The target is the sulfur carrier protein ThiS from Vibrio.

Target sequence: MQVTVNQQVHFLEKNQYNLIQLLSRLSLNQQGIAIAINQDVIPKTQWTETILNDGDDVSVFTMIAGG

Starting minibinder sequence: QYELTLTKKGPGSMTLTVTTNSLPQLATATIAFLMFAFPEEEEGEDEEGDVINVEVHGMSSSERRRFIRILRELAQKYPNYRSKIEKIINKLQ

In silico complex, binder last:
Amino acid sequence: MQVTVNQQVHFLEKNQYNLIQLLSRLSLNQQGIAIAINQDVIPKTQWTETILNDGDDVSVFTMIAGG
Amino acid sequence: QYELTLTKKGPGSMTLTVTTNSLPQLATATIAFLMFAFPEEEEGEDEEGDVINVEVHGMSSSERRRFIRILRELAQKYPNYRSKIEKIINKLQ
């Protein structure tokens, strides 16, 4: 299965089709990030139930705590 | 290429900076920022002080108008963030 993450192509295996598994593969910390799939923002409460499909366009936005 | 910077001021301050050639992605980033920064938005919450800073670079007047149109469409999809989206639109005008 192929998805795009921030305009970079990734080939995923079957144990990586869940959004949480994708983030783990990319070594992304779930804290401080927001996710959109095909321009639809996915609330963090839905991440464990979110399944990727072939050709999905995933955007990862990193929030910087500042003060 | 466009660069958008959104900042929430005050307690729990945070910043999102996005660089892209896509106006729809910038609009999506705006929604993602609002949902992250204001996860339980109540309608009618309004501040005299400006709690959101918006900075955009690399956008022509026509591209700015298109971005505002996309944001207005998203305000219909995310009605609980409509007032904050309109405040961002006003800062872009």

All structures and effects on binding described here are computational predictions, not measurements.

Round 1 makes four changes to the starting binder, S13L, Q25E, T30I and F36I, and predicted affinity falls. On the binder's first helix, Q25 hydrogen-bonds to target S59, whereas E25 only rests against target F61. Binder F36 covers target G32, I33 and M63; the smaller I36 keeps M63 but trades the other two for A34. Binder L13 adds packing against target G66 and G67, and position 30 makes no lasting contact. The helix losses may outweigh that gain. The starting design remains the parent, the best design so far, on which the next changes are made.

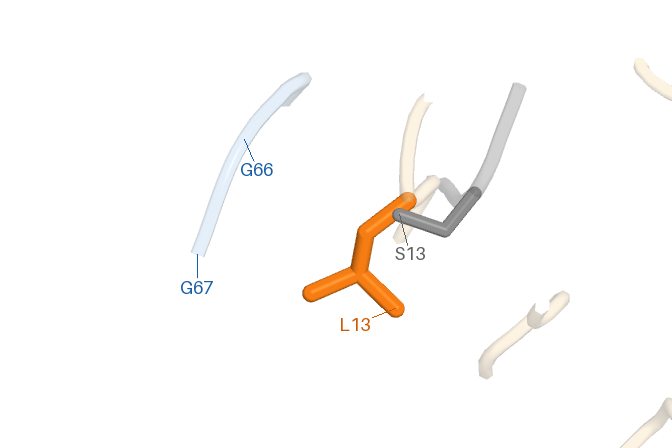
S13L beside target G66 and G67, with the old side chain gray, the new one orange and target residues blue. Each close-up shows one of several predicted models, with close polar atoms joined by dashes; the text counts only contacts that most of the models share.

Round 2 tries M14L and Q25N, a pair expected to enhance affinity. On the binder's second strand, M14 only grazes the target, while L14 settles against target A65. Binder N25 keeps an amide on a shorter side chain, and its hydrogen bond moves from target S59 to Q39. Either adjustment could account for the gain, and both enter the parent.

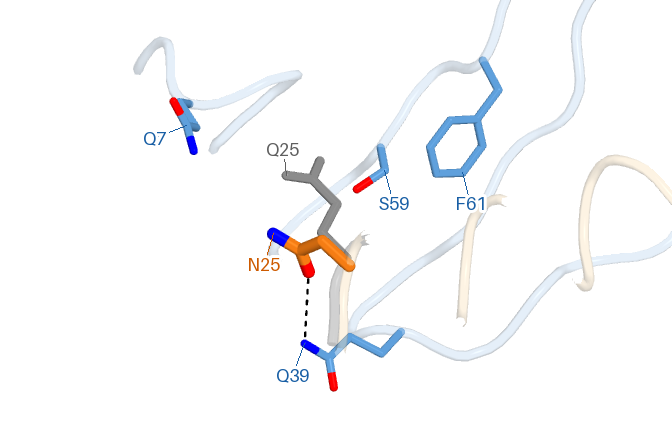
Q25N with target Q7, Q39, S59 and F61.

Round 3 combines S13P, T15S, P24E and L74K, and predicted affinity rises. Binder E24 now lies against target Q39, and K74, on the second helix, hydrogen-bonds to that residue's backbone, which a leucine side chain cannot do. Hydrogen bonds also appear from binder T28 to target Q39 and from binder N25 to target S59. Binder P13 and S15 keep the backbone bonds to target G66 and I64, with proline adding packing on G66. The richer polar network is a plausible cause, though no change is tested alone. All four are carried forward.

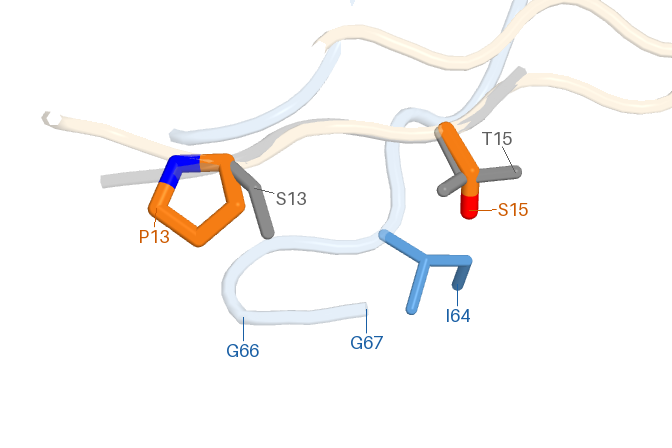
S13P and T15S alongside target I64, G66 and G67.

Round 4 introduces G12D and E40G, which are predicted to be harmless but to bring no gain. Both positions lie in binder loops and have no consistent contact with the target before or after, which probably explains the indifference. The parent is kept.

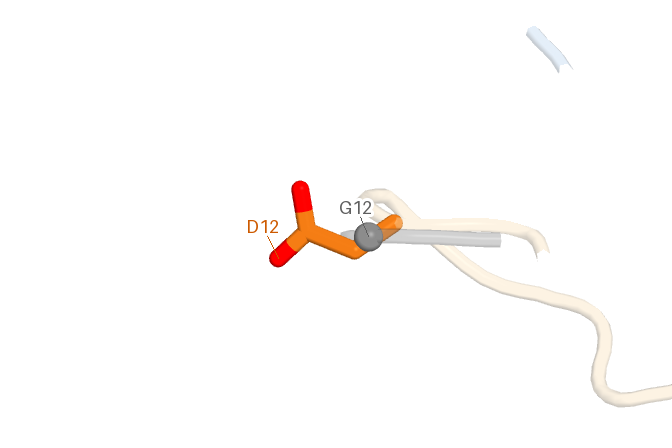
G12D, with no target residue near enough to be drawn.

Round 5 brings L14E, V18L, N25Y and T28M, together expected to reduce affinity. Binder Y25 and M28 both touch target F61, but the hydrogen bonds these positions made to target Q39 and S59 are gone, and binder E24 and K74 also let go of Q39. On the binder's strand, E14 loses target M63 and L18 loses F61. Extra bulk on the helix apparently cannot make up for these losses, and the parent stands.

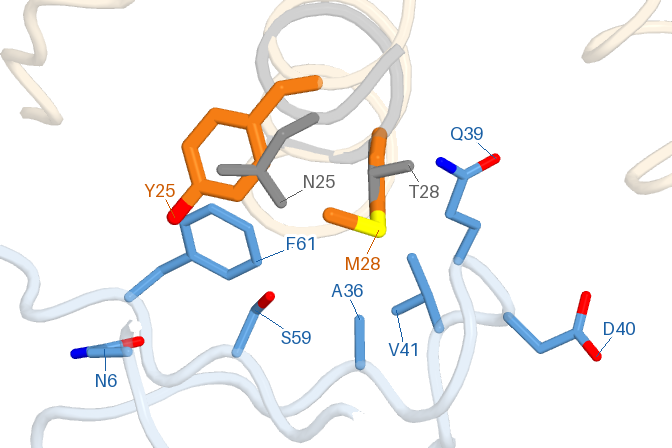
T28M and N25Y near target A36, Q39, S59 and F61.

Round 6 pairs S15W with A29L, and predicted affinity falls sharply. Binder W15 keeps the backbone bond to target I64 and spreads over I64, A65 and G66. Binder L29 touches target F61, as alanine did, but binder V18 loses that ring and N25 loses its bond to target S59. One reading is that leucine crowds F61 and disturbs its neighbors, although the tryptophan may share the blame. Neither change is kept.

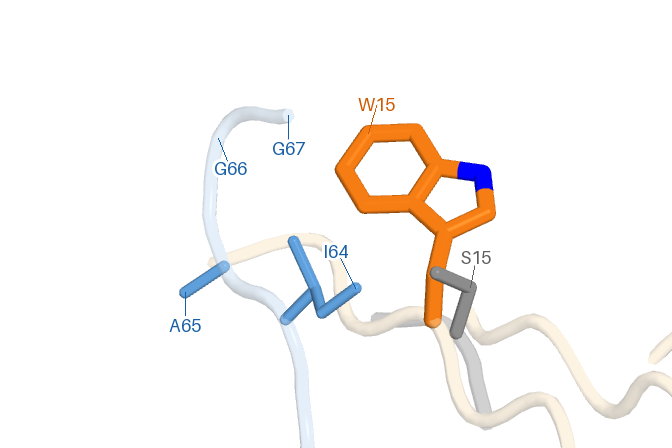
S15W beside target I64, A65, G66 and G67.

Round 7 tests V18I and Y78D, a combination predicted to be harmful. Binder I18 still meets target F61. The clearer difference is at binder Y78, which hydrogen-bonds to target D40 and the backbone of V41, while D78 holds neither. Aspartate is probably too short, and its charge is a poor match for D40. Binder N25 also loses its bond to target Q39. The parent is unchanged.

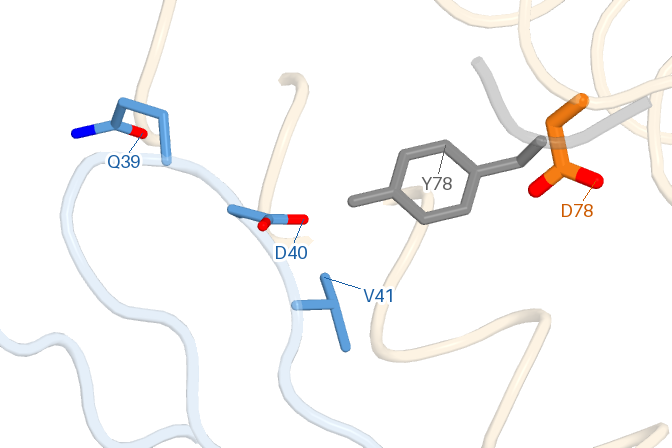
Y78D with target Q39, D40 and V41.

In round 8, the changes are N25E and F36A, and predicted affinity falls. Binder E25 leans on target F61 instead of bonding to Q39 and S59, perhaps because a carboxylate cannot donate hydrogen bonds as an amide can. Binder A36 retains target M63 but no longer reaches G32 or I33. This echoes round 1, though again the two positions change together and their effects cannot be separated. Both changes are dropped.

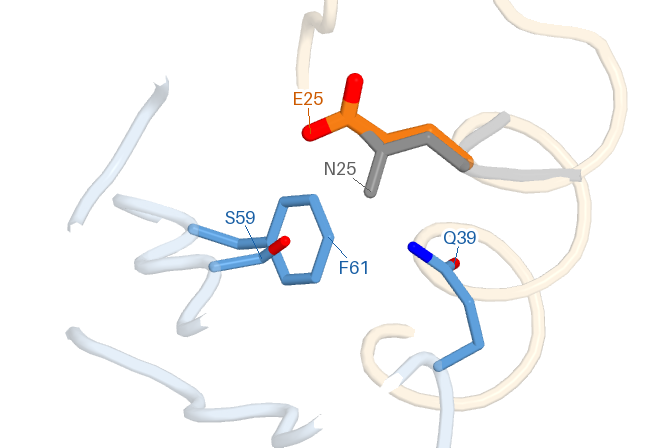
N25E with target Q39, S59 and F61.

Round 9 applies S15V, L16Q, A32T and F36N, a set expected to reduce affinity greatly. Binder Q16 loses target F61, N36 loses target G32 and I33, and the unchanged binder F33 comes away from target M63. New contacts from binder T32 to target A34 and from binder V15 to target G67 do not compensate. Placing polar groups against this greasy surface is likely costly, since they shed water without finding hydrogen-bond partners. The parent stays.

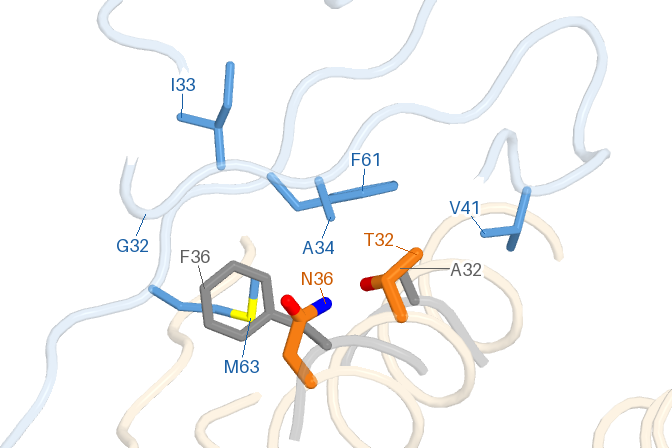
A32T and F36N among target G32, I33, A34, V41, F61 and M63.

Round 10 makes L16I and M35W, which are predicted to be very harmful. Binder I16 still touches target F61 and M63, and binder W35 still touches target V41 and P43, so the contacts do not explain the result. Keeping the same neighbors need not mean fitting them equally well. Neither change goes forward.

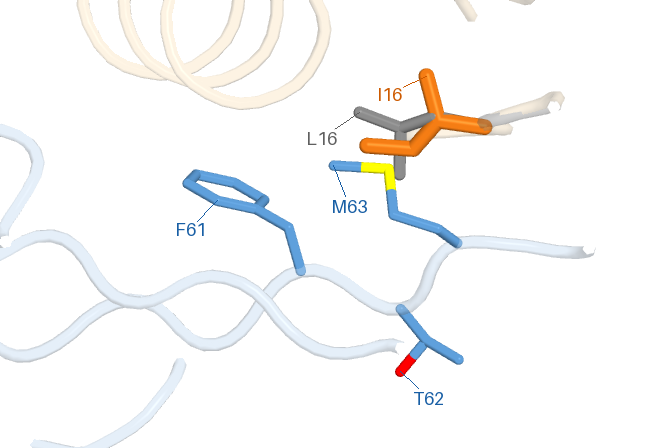
L16I next to target F61, T62 and M63.

With P11K, E24V, N25E and T28Q in round 11, predicted affinity falls steeply. Binder positions 24, 25 and 28 all give up target Q39. Binder E25 also exchanges its bond to target S59 for one to Q7, and binder Y78 loses its bond to target D40. Binder K77 picks up the backbone of target Q39, while K11 stays out of the interface. Dismantling the side-chain network around Q39 is the likeliest cause, and the parent is retained.

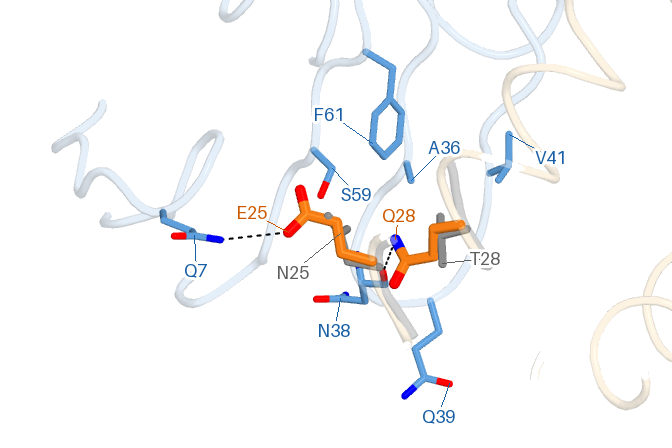
T28Q and N25E near target Q7, Q39, S59 and F61.

Round 12 combines N25Q, A29S, A32L and Y78N, and is expected to reduce affinity severely. The binder can no longer be placed reliably on the target, so new contacts cannot be read. In the parent, A29 and A32 sit against target F61, while binder N25 and Y78 supply hydrogen bonds. Disturbing both the close packing and the polar contacts may be more than the interface can absorb. The set is discarded.

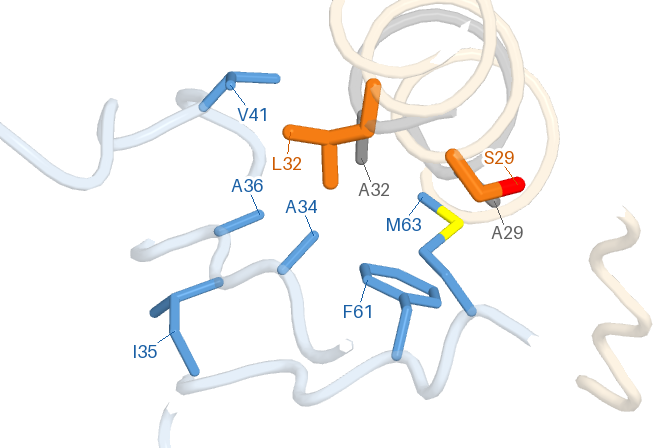
A32L and A29S with target A34, A36, V41, F61 and M63.

Round 13 tries P13G, S15T, F36I and K74L, together predicted to be strongly harmful. The backbone bonds from binder positions 13 and 15 survive, but glycine lacks proline's packing on target G66. Binder I36 again trades target G32 and I33 for A34. Returning to leucine at binder position 74 removes the bond to the backbone of target Q39; binder N25 loses Q39 too, and M35 loses target P43. Several separate losses probably add up, and the parent remains.

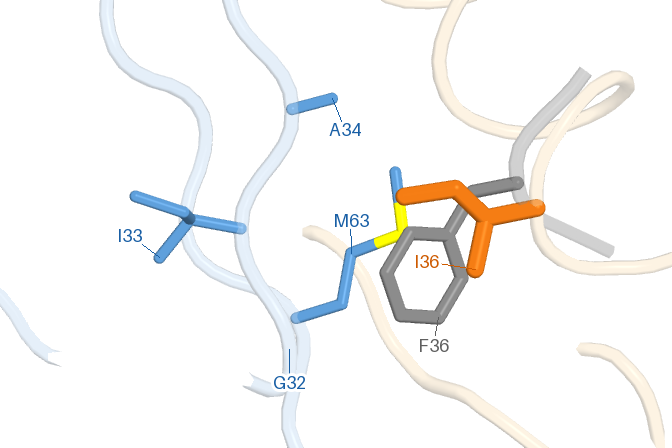
F36I beside target G32, I33, A34 and M63.

Round 14 introduces V18I, E24Y, A32I and K74H, and predicted affinity falls a long way. Binder I18 and Y24 keep their partners, but H74 does not hold the backbone of target Q39. Binder I32 adds target A34, while binder L16 loses target F61, T28 its bond to target Q39, and M35 its contact with target P43. Such scattered losses suggest that a larger residue at 32 props the helix away. None of these changes is kept.

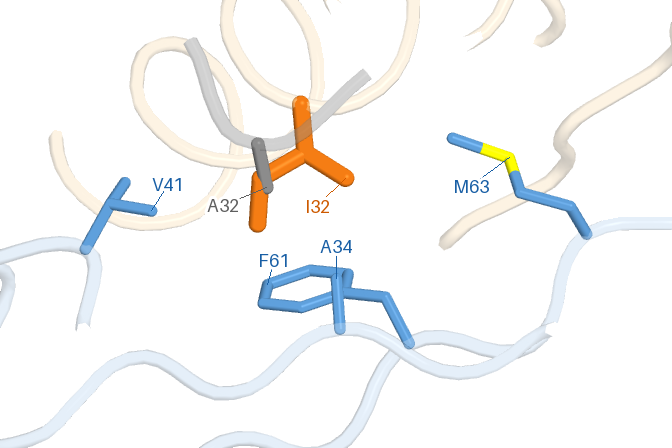
A32I among target A34, V41, F61 and M63.

In round 15, P13G, S22N, E24V and M35I are predicted to be harmful as a group. Binder G13 keeps its backbone bond to target G66 but loses the packing there, and may loosen the loop. Binder I35 reaches target V41 but not P43. Binder V24 still touches target Q39, although N25 no longer bonds to it, and binder N22 has no regular partner. These small losses plausibly accumulate, and the parent holds.

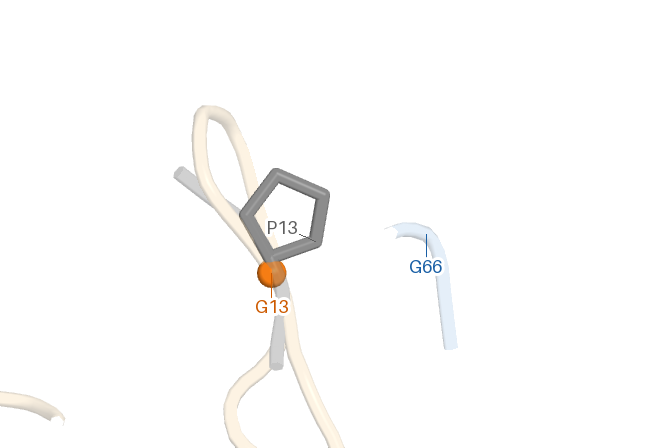
P13G next to target G66.

Round 16 pairs A32V with K74H, which is expected to reduce affinity substantially. Binder V32 touches target A34 and M63 as well as V41 and F61, yet its helix neighbors I31, M35 and F36 lose target V41, P43 and I33, respectively. This again looks like wedging, with one residue gaining contacts at the expense of others. Because binder H74 also loses the backbone bond to target Q39, valine cannot be blamed alone. The parent is kept.

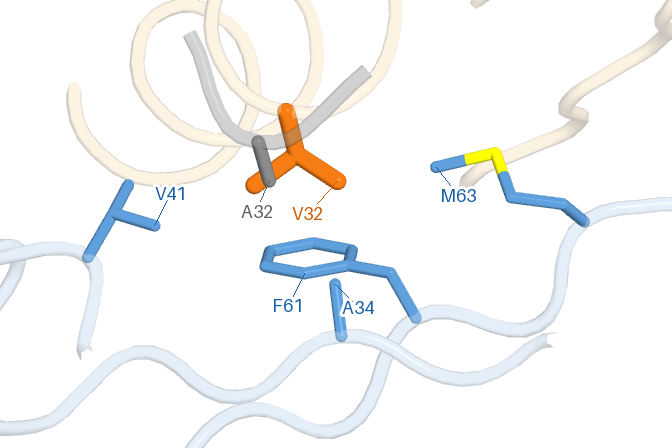
A32V among target A34, V41, F61 and M63.

The best design overall comes from round 3. It carries S13P, M14L, T15S, P24E, Q25N and L74K, has a confidently modelled interface, and is predicted to bind far better than the starting design.

Final sequence: QYELTLTKKGPGPLSLTVTTNSLENLATATIAFLMFAFPEEEEGEDEEGDVINVEVHGMSSSERRRFIRILREKAQKYPNYRSKIEKIINKLQ

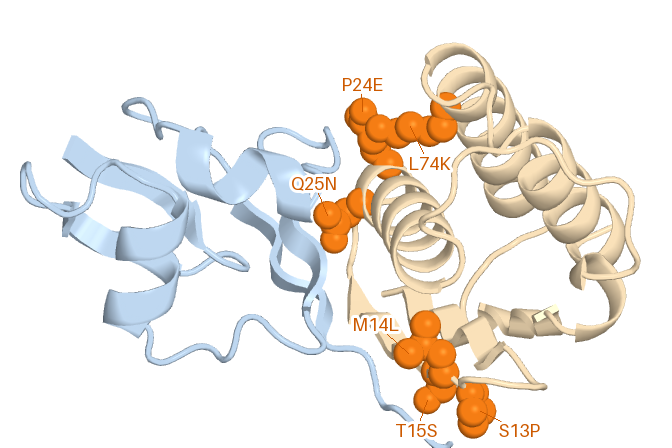
The whole final complex, with the target pale blue, the binder pale orange and side chains that differ from the start as orange spheres.

The predictions favor a binder that covers the hydrophobic surface around target V41, F61 and M63 with closely fitting side chains, although the preference at any one position is inferred from grouped changes. Binder L14, L16 and V18 serve on the strand, and I31, F33, M35 and F36 on the helix, with the aromatic ring at 36 reaching target G32 and I33. Among these, binder positions 29 and 32 appear to need alanine: every design that enlarges either fares far worse.

Along the target's tail, the favored binder makes backbone hydrogen bonds from positions 13 and 15 to target G66 and I64, with proline at 13 and a small serine at 15. Around target Q39 and S59, it offers short, neutral hydrogen-bonding side chains, N25 and T28, supported by E24 and the long donor K74. Binder K77 forms a salt bridge with target D40, and binder Y78 bonds to both D40 and the backbone of target V41.

The predictions argue against bulk at binder positions 29 and 32, smaller or polar replacements for F36, polar or beta-branched ones for L16, glutamate at 25, and shorter residues at 74 and 78. Above all, they disfavor gaining a contact at the cost of the neighboring packing or the hydrogen bonds around target Q39.